An aspartate on a helix, close to a pair of strand glycines, marked the site on this target, a grass protein with a Bet v I/major latex protein domain. The binder was a nanobody, and both chains are numbered sequentially as shown, without an antibody scheme. All structures and outcomes were computed predictions, and none was checked by experiment.

Target sequence: MKGSKSHELEADVSASELWAIYGTLRAAELLPELLPQVLAKTEVLSGDGGVGTILLLTFTQGGTGTEKFVKVDNENYVKEAVAIDGDMLKAGFLSYMIRLEIISKGPDSSVIRSTVEYEFDDGRAELEGLVSTEPLAAAAEVFSKPRSQPSSHVEWRRSYCSRDPDHVA

Starting nanobody: QLQLVESGGGLVQAGGSLRLSCTASGSTAAMGWFRQGPGKEREFVASIIVVAGLTYYADSVKGRFTISRDNAKNTLYLQMNSLKSEDTAVYYCAAVRPGRFPFYLNHWGKGTRVTVSS

The predicted pose of the binder on its target:
């Protein structure tokens, strides 16, 4: 059984500005700070943000995921990461892959498309209930907003985390 | 709307044991236990990925607490052994529905109080 789930967010931010976050390790650095309710920590086990980079994600309420970047297309703003270890594979997924795409709609306008592609054995249909784009959607929300003003997510993060600087650009 | 009802809290002597229960009104992708001690922030205790049976524990409870689930009854258990005074807290059951991110539990019970006396 192969499947796919996607989320799109329209953002009033240029594609190149978003790619400066998604196409580098900047996303990994920012997410535990901006979404501490989801991610406790990210660790770069190998690489510099290009193809072959390996990240270990530690979730705040238990669980881990190890992902490897297998595509970083700076021309078309596409990044793909595959699970190589962690809880989705331990749960029984045969494959679990995330694709991030930034689609320019103008000089100050983009769509952030986040896709989970997955596969599990036909006898494991209950695994569908573990697939969610919610963490990717939450990331898109926080990256699409100016860092100089708190959002409801940033304000919520501040109540749970003391690492929030006042005037971050 | 998913409902979570805890039971099994009480007063227990240090070194003793207690078992907490939490019954969910419907299907869940993950369930877990959190606790809030006097003057402390709520902290993670243990969780389970329901369909895979994968379990996770805070370091402070590893080897003493065991999380388990009766899938037929939609009931989560926390077996707490070798209890210490620092385990005194209100214990909250938490869960997340299928199709939601399993590592962010966003439905909460009202809690059950555990007091460990020395």
């Amino acid at each position: 059984m192969k499947g796919s789930k996607s989320h799109e967010l329209e953002a009033d931010v240029s594609a190149s500005e978003l790619w400066a976050i998604y196409g580098t390790l900047r996303a990994a650095e920012l997410l535990p700070e901006l979404l501490p309710q989801v991610l406790a920590k990210t660790e770069v086990l190998s690489g510099d943000g290009g193809v072959g980079t390996i990240l270990l994600l530690t979730f705040t309420q238990g669980g881990t995921g190890t992902e490897k970047f297998v595509k970083v297309d700076n021309e078309n703003y596409v990044k793909e990461a595959v699970a190589i270890d962690g809880d989705m594979l331990k749960a029984g997924f045969l494959s679990y892959m995330i694709r991030l795409e930034i689609i320019s709609k103008g000089p100050d306008s983009s769509v952030i498309r986040s896709t989970v592609e997955y596969e599990f054995d036909d006898g494991r249909a209950e695994l569908e209930g573990l697939v969610s784009t919610e963490p990717l959607a939450a990331a898109a929300e926080v990256f699409s907003k100016p860092r100089s003003q708190p959002s409801s997510h940033v304000e919520w993060r501040r109540s749970y985390c003391s690492r929030d600087p006042d005037h971050v650009a | 709307q998913l409902q979570l009802v805890e039971s099994g809290g009480g007063l227990v002597q240090a070194g003793g044991s207690l078992r907490l229960s939490c019954t969910a009104s419907g299907s869940t992708a993950a369930m877990g236990w959190f606790r809030q001690g006097p003057g402390k922030e709520r902290e993670f205790v243990a969780s389970i990925i329901v369909v895979a049976g994968l379990t996770y524990y805070a370091d402070s409870v590893k080897g003493r607490f065991t999380i388990s689930r009766d899938n037929a009854k939609n009931t989560l258990y926390l077996q707490m052994n070798s209890l210490k005074s620092e385990d005194t807290a209100v214990y909250y059951c938490a869960a997340v529905r299928p199709g939601r991110f399993p590592f962010y539990l966003n439905h909460w019970g009202k809690g059950t109080r555990v007091t460990v006396s020395s």

That aspartate, target Asp87, faced binder Tyr56 and Phe103. The nanobody's CDR2 region lay against target Lys90, Ala91, Glu126 and Leu130, while CDR3 reached Gln37, Val38, Phe59, Gln61 and the stretch from Gly129 to Pro135. Each mutant was built on and compared with the baseline, the best design up to that point.

## Mutant 1: F101T

F101T ranked far worse than the starting design. Binder Phe101 had rested against target Val38, Phe59 and Pro135, with its backbone hydrogen-bonded to Ser132 and Glu134. The threonine mutant could not be placed reliably. Lost packing or the backbone preferences of a β-branched residue may have been responsible.

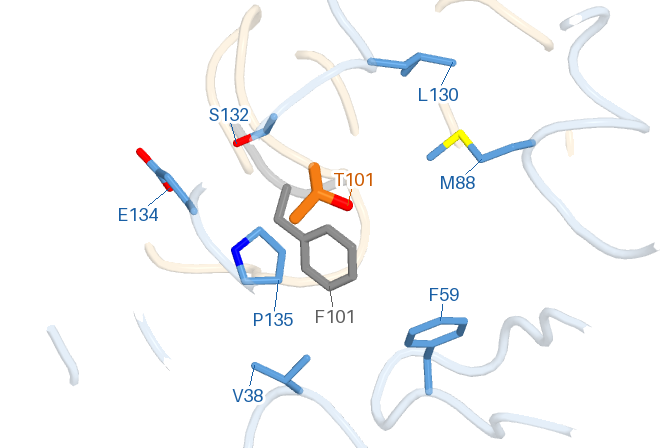
F101T near target Val38, Phe59 and Pro135, with the old side chain gray, the new one orange and target residues blue. Only one of the repeated predictions is pictured each time, with dashes for its possible hydrogen bonds; the text follows the consensus of the predictions, so the two can differ.

## Mutant 2: Y56K

Predicted affinity fell sharply with Y56K. Binder Tyr56 had lain against target Gly63 and Asp87, hydrogen-bonding to the latter, and the mutant had no dependable binding geometry. Although lysine complements an aspartate's charge, its flexible chain was probably a poor substitute for a flat ring over glycine.

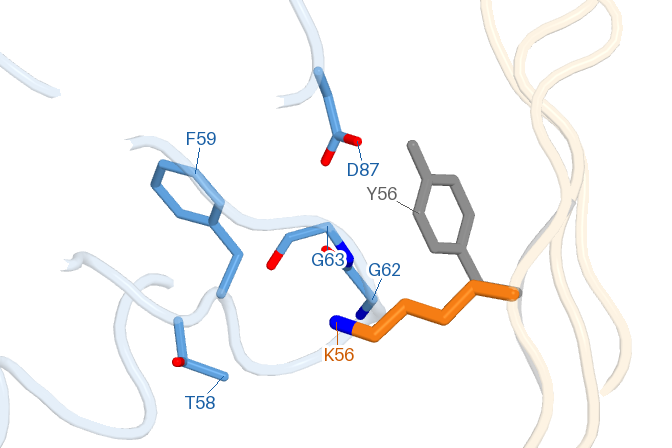
Y56K laid onto the earlier design's pose, with target Gly62, Gly63 and Asp87.

## Mutant 3: F103W

F103W was computed to be favorable and became the baseline. Like the phenylalanine, binder Trp103 touched target Phe59, Gly63 and Asp87, but it exchanged Gly62 for Met88. Binder Pro102 lost its own contact with Met88, while Leu54 reached target Asp87. The larger indole may have filled the hydrophobic space by Phe59 and Met88 more fully.

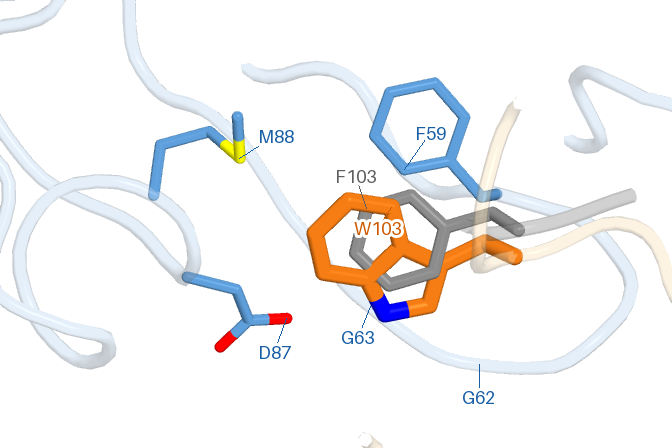
F103W among target Phe59, Gly63, Asp87 and Met88.

## Mutant 4: Y104F

The Y104F mutant was expected to be a weaker binder. Without its hydroxyl, the ring left target Gln37 for Val38 and Glu134, and the nanobody shifted. Binder Phe101 lost target Val38, although binder Phe44 and Trp103 gained contacts with target Gly62 and Gln61, respectively. The rearrangement may have cost more than the hydroxyl itself.

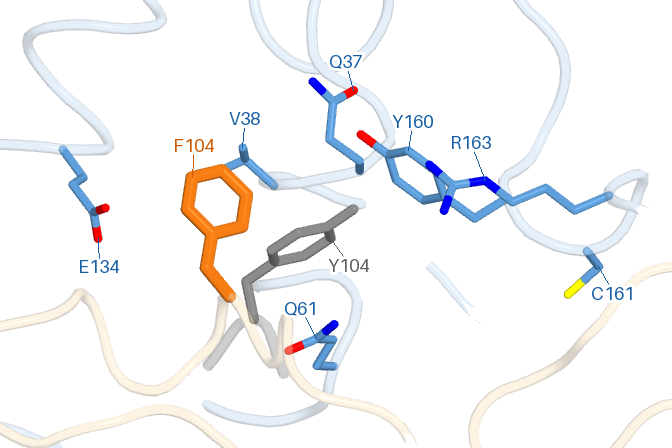
Y104F with target Gln37, Val38 and Glu134.

## Mutant 5: P98L

P98L was expected to reduce affinity greatly. Binder Pro98 had only grazed target Gly129; leucine pressed against it, and the nanobody moved. Proline restricts the backbone, so its value probably lay in shaping CDR3, which closer contact could not replace.

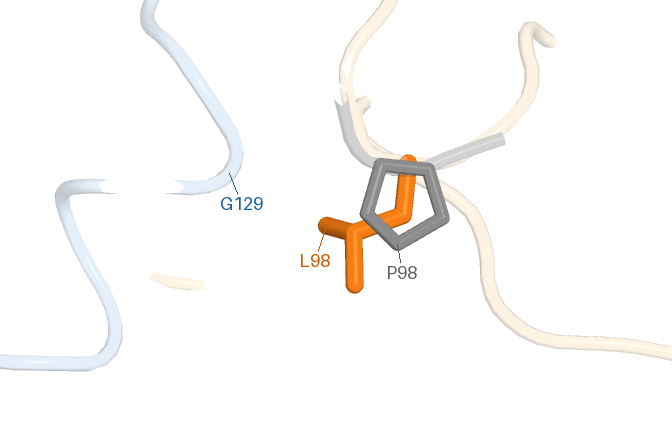
P98L beside target Gly129.

## Mutant 6: A52V

A52V left predicted affinity essentially unchanged and was not kept. Both alanine and valine touched target Ala91, while binder Leu54 lost its contact with target Asp87. The extra methyl groups appeared to fit without finding a new partner.

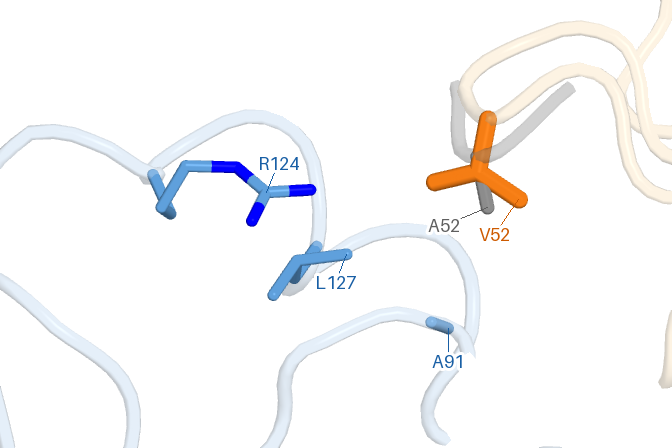
A52V near target Ala91, Arg124 and Leu127.

## Mutant 7: R100S

Predicted affinity rose with R100S, which joined F103W in the baseline. Binder Arg100 had leaned on target Glu134 and formed a salt bridge with it; serine made a hydrogen bond to the same residue. Exposed salt bridges often contribute little, and a short donor may have engaged the glutamate without the cost of ordering a long side chain.

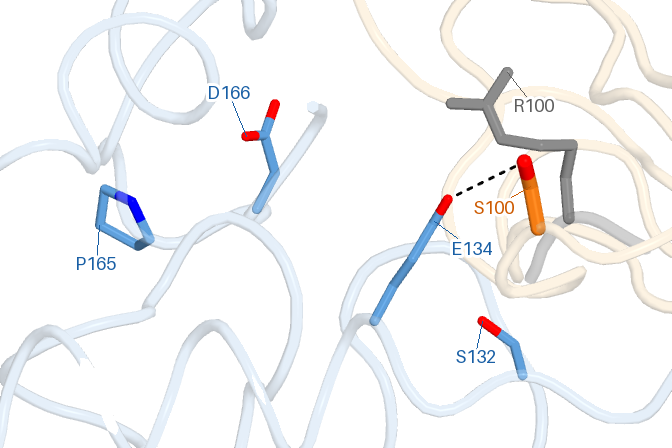
R100S with target Ser132 and Glu134.

## Mutant 8: I49Y

I49Y was computed to be highly unfavorable. Binder Ile49 had made hydrophobic contact with target Leu130, whereas tyrosine touched and hydrogen-bonded to Asp87. In the altered pose, binder Trp103 also bonded to Asp87, but binder Val51 and Leu105 lost their packing against target Leu130 and Gln61, respectively. The new polar contacts apparently did not repay the lost packing.

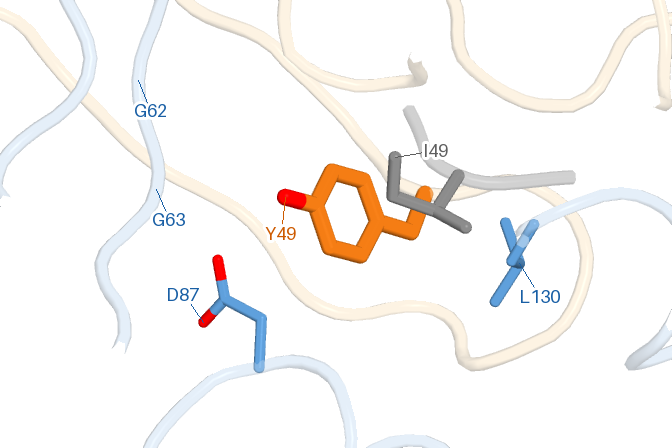
I49Y with target Asp87 and Leu130.

## Mutant 9: A29D/L105T

The double replacement A29D/L105T ranked much worse. Binder Leu105 had held target Gln61 through packing and a backbone hydrogen bond, but threonine made no lasting contact. Binder position 29 stayed at the fringe, near target Gly129. As the nanobody moved, its Ile49 left target Leu130, and its Gly99 lost backbone hydrogen bonds to target Gly129 and Ser132. The effects of the two replacements could not be separated.

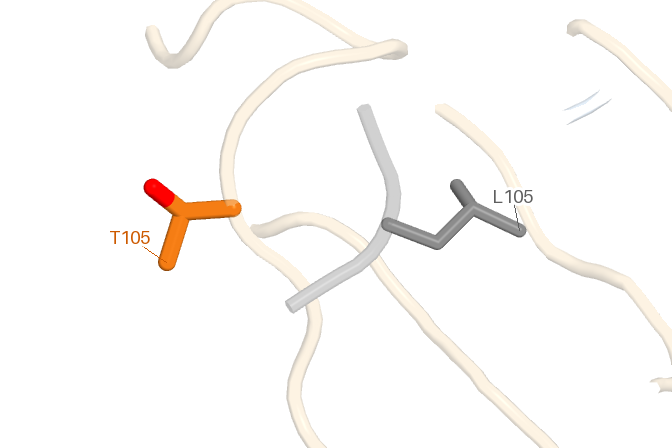
L105T with the old binder laid onto the new pose and no target residue near enough to draw.

## Mutant 10: Y104D

Y104D ranked level with the baseline, so tyrosine stayed. In the current baseline, binder Tyr104 touched target Gln37, Val38 and Trp156 and hydrogen-bonded to Ser159 and the Trp156 backbone. Aspartate instead formed a salt bridge with target Arg163, while binder Trp103 and Trp108 picked up target Gly63 and Pro165, respectively. One set of contacts seemed to offset the other.

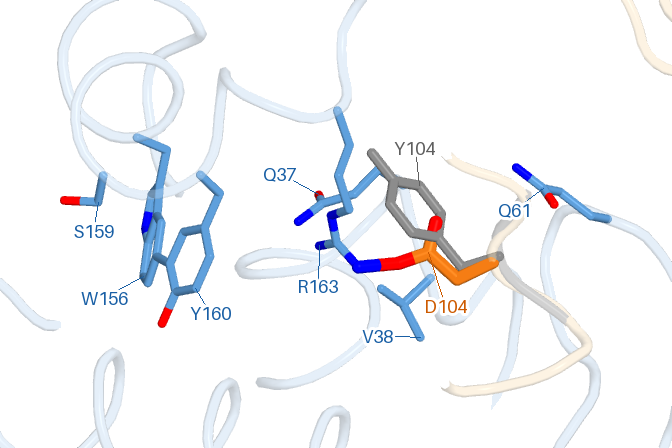
Y104D with target Gln37, Trp156, Ser159 and Arg163.

## Mutant 11: P98H

With P98H, the nanobody was expected to be a far weaker binder. No reliable pose emerged, although the proline had only brushed target Gly129. So slight a contact did not explain the loss, but the similar result with leucine suggested a role in loop shape.

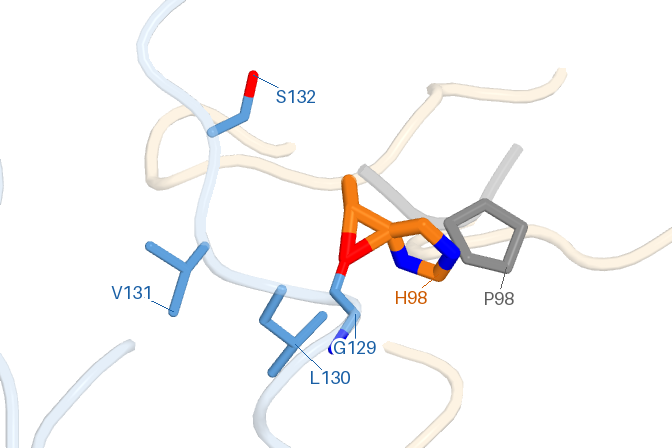
P98H near target Gly129, Leu130, Val131 and Ser132.

## Mutant 12: Y104L

Y104L was computed to be roughly neutral and was not carried forward. Leucine retained target Gln37 but gave up the tyrosine's other contacts, and binder Trp103 gained target Gly63. The tyrosine's hydrogen bonds thus seemed dispensable. Of the replacements here, only phenylalanine had shifted the pose, and only it had ranked worse.

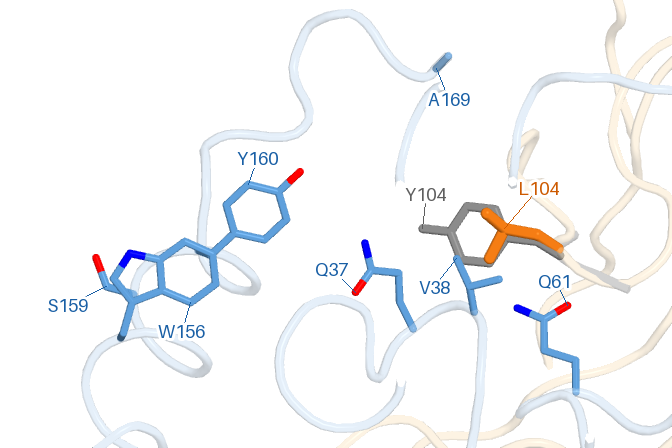
Y104L with target Gln37, Val38 and Trp156.

## Mutant 13: G99F

Predicted affinity fell steeply with G99F. The backbone of binder Gly99 had hydrogen-bonded to target Ser132 and to the backbone of Gly129. Phenylalanine merely rested against Gly129, the pose changed, and binder Tyr104 lost target Val38 and Trp156. Glycine probably allowed a close approach or backbone turn that a bulky residue could not.

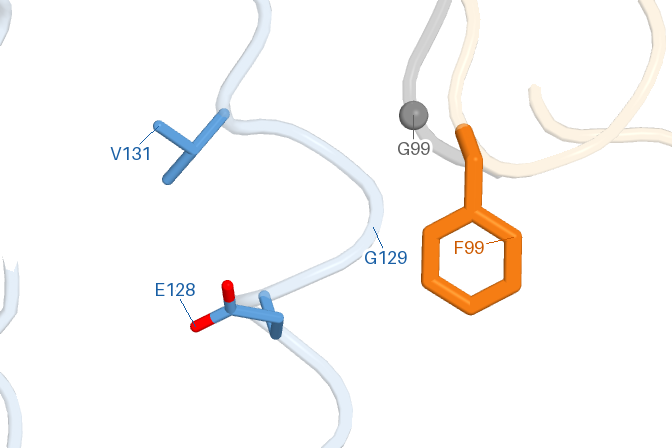
G99F beside target Glu128, Gly129 and Val131.

## Mutant 14: S47I/L105G

S47I/L105G was expected to reduce affinity severely. Binder Ser47 had skimmed target Gln61 and binder Leu105 had held it, but neither new residue kept a stable contact. The repositioned nanobody gained contact between its Tyr104 and target Glu134, yet its Leu54 and Tyr56 lost packing against target Asp87, and its Pro102 left target Leu130. Removing Leu105 was a plausible cause, as in A29D/L105T, though neither mutant isolated it.

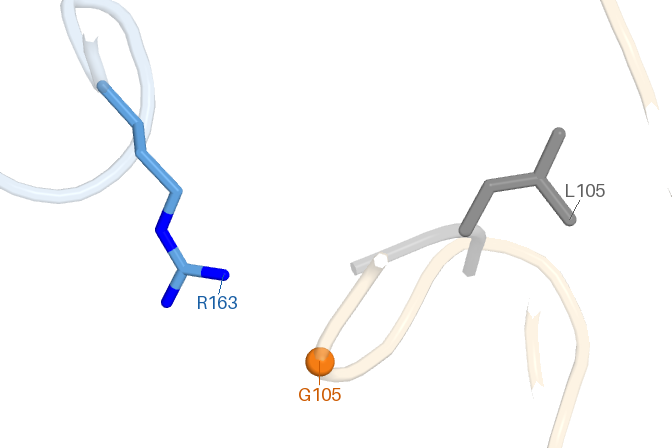
L105G with the old binder laid onto the new pose, near target Arg163.

## Mutant 15: F101V/W103R

F101V/W103R ranked far worse. Binder Phe101 had covered target Val38, Phe59 and Pro135, and binder Trp103 had covered target Phe59, Asp87 and Met88. The mutant yielded no trustworthy complex. A charge beside hydrophobic residues, another β-branched side chain at 101, or both could have been responsible.

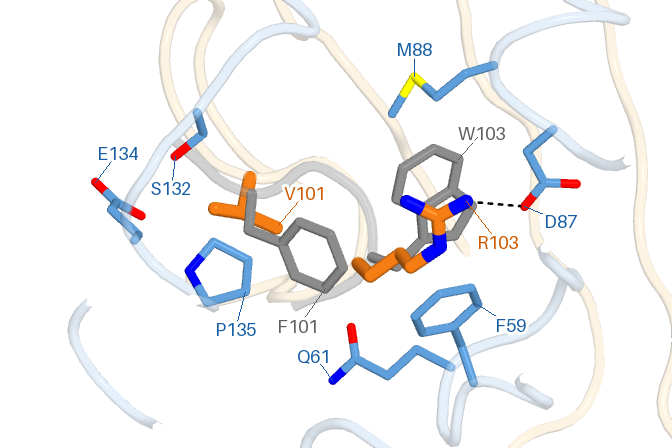
F101V/W103R with target Phe59, Asp87, Met88 and Pro135.

## Mutant 16: Y56H/F101N

Y56H/F101N was expected to enhance affinity, and both replacements entered the baseline. Binder His56 kept the tyrosine's contacts with target Gly62 and Gly63 and its hydrogen bond to Asp87, though not its packing there. Binder Asn101 gave up target Val38 and Phe59 but retained Pro135 and the backbone bonds to Ser132 and Glu134.

Elsewhere, binder Phe44 reached target Gly62, and target Asp87 gained packing from binder Ile49 and a hydrogen bond from Trp103. Binder Leu54, Pro102 and Tyr104 lost target Ala91, Leu130 and Trp156, respectively. A better fit around Asp87 may have outweighed these losses, but neither replacement could be credited alone.

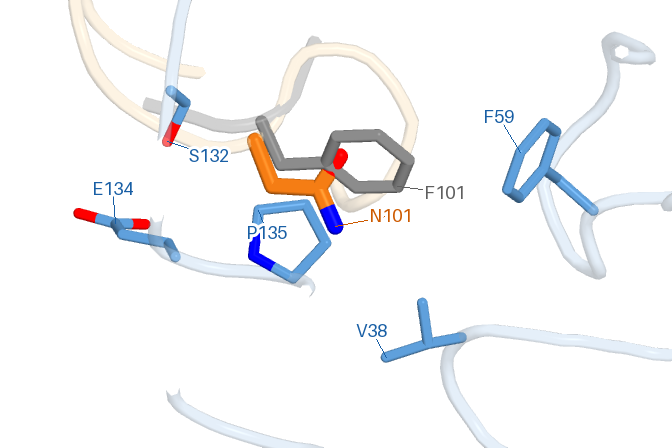
F101N with target Val38, Phe59, Ser132, Glu134 and Pro135.

## The resulting design

The best design was Y56H/R100S/F101N/F103W, which ranked far better than the start and had a confidently predicted interface.

Final nanobody: QLQLVESGGGLVQAGGSLRLSCTASGSTAAMGWFRQGPGKEREFVASIIVVAGLTHYADSVKGRFTISRDNAKNTLYLQMNSLKSEDTAVYYCAAVRPGSNPWYLNHWGKGTRVTVSS

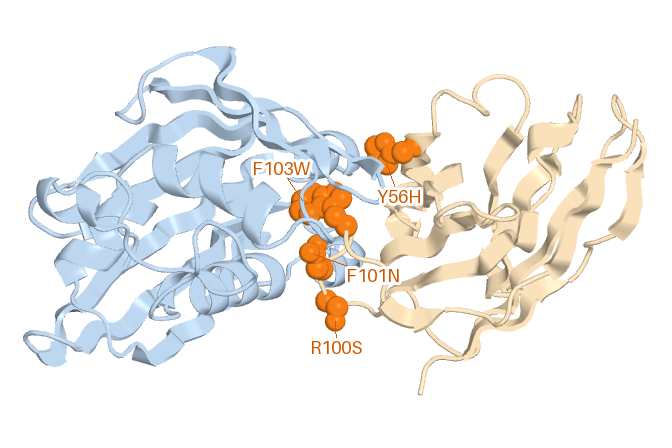
The whole final complex, with the target pale blue, the binder pale orange and side chains that differ from the start as orange spheres.

## What the predictions favored

Around target Asp87, the predictions favored rings able to donate a hydrogen bond: histidine or tyrosine at binder position 56, over target Gly62 and Gly63, and tryptophan at 103, against target Phe59 and Met88. Along target Gly129 to Pro135, they favored close backbone hydrogen bonding, with binder Pro98 and Gly99 preserved and a small polar serine at 100. Binder position 101 accepted phenylalanine or, alongside His56, asparagine, so an aromatic ring was not always required.

The better-ranked designs also kept binder Ile49 against target Leu130 and binder Leu105 at target Gln61, although the evidence for Leu105 came only from double mutants. Binder position 52 tolerated valine, and 104 tolerated aspartate or leucine but not phenylalanine. The predictions argued against bulky replacements at binder positions 49, 98 and 99, lysine at 56 and threonine at 101, and less certainly against valine at 101 and arginine at 103, which were tested only together. Every mutant that displaced the nanobody ranked worse, whatever new contacts it gained.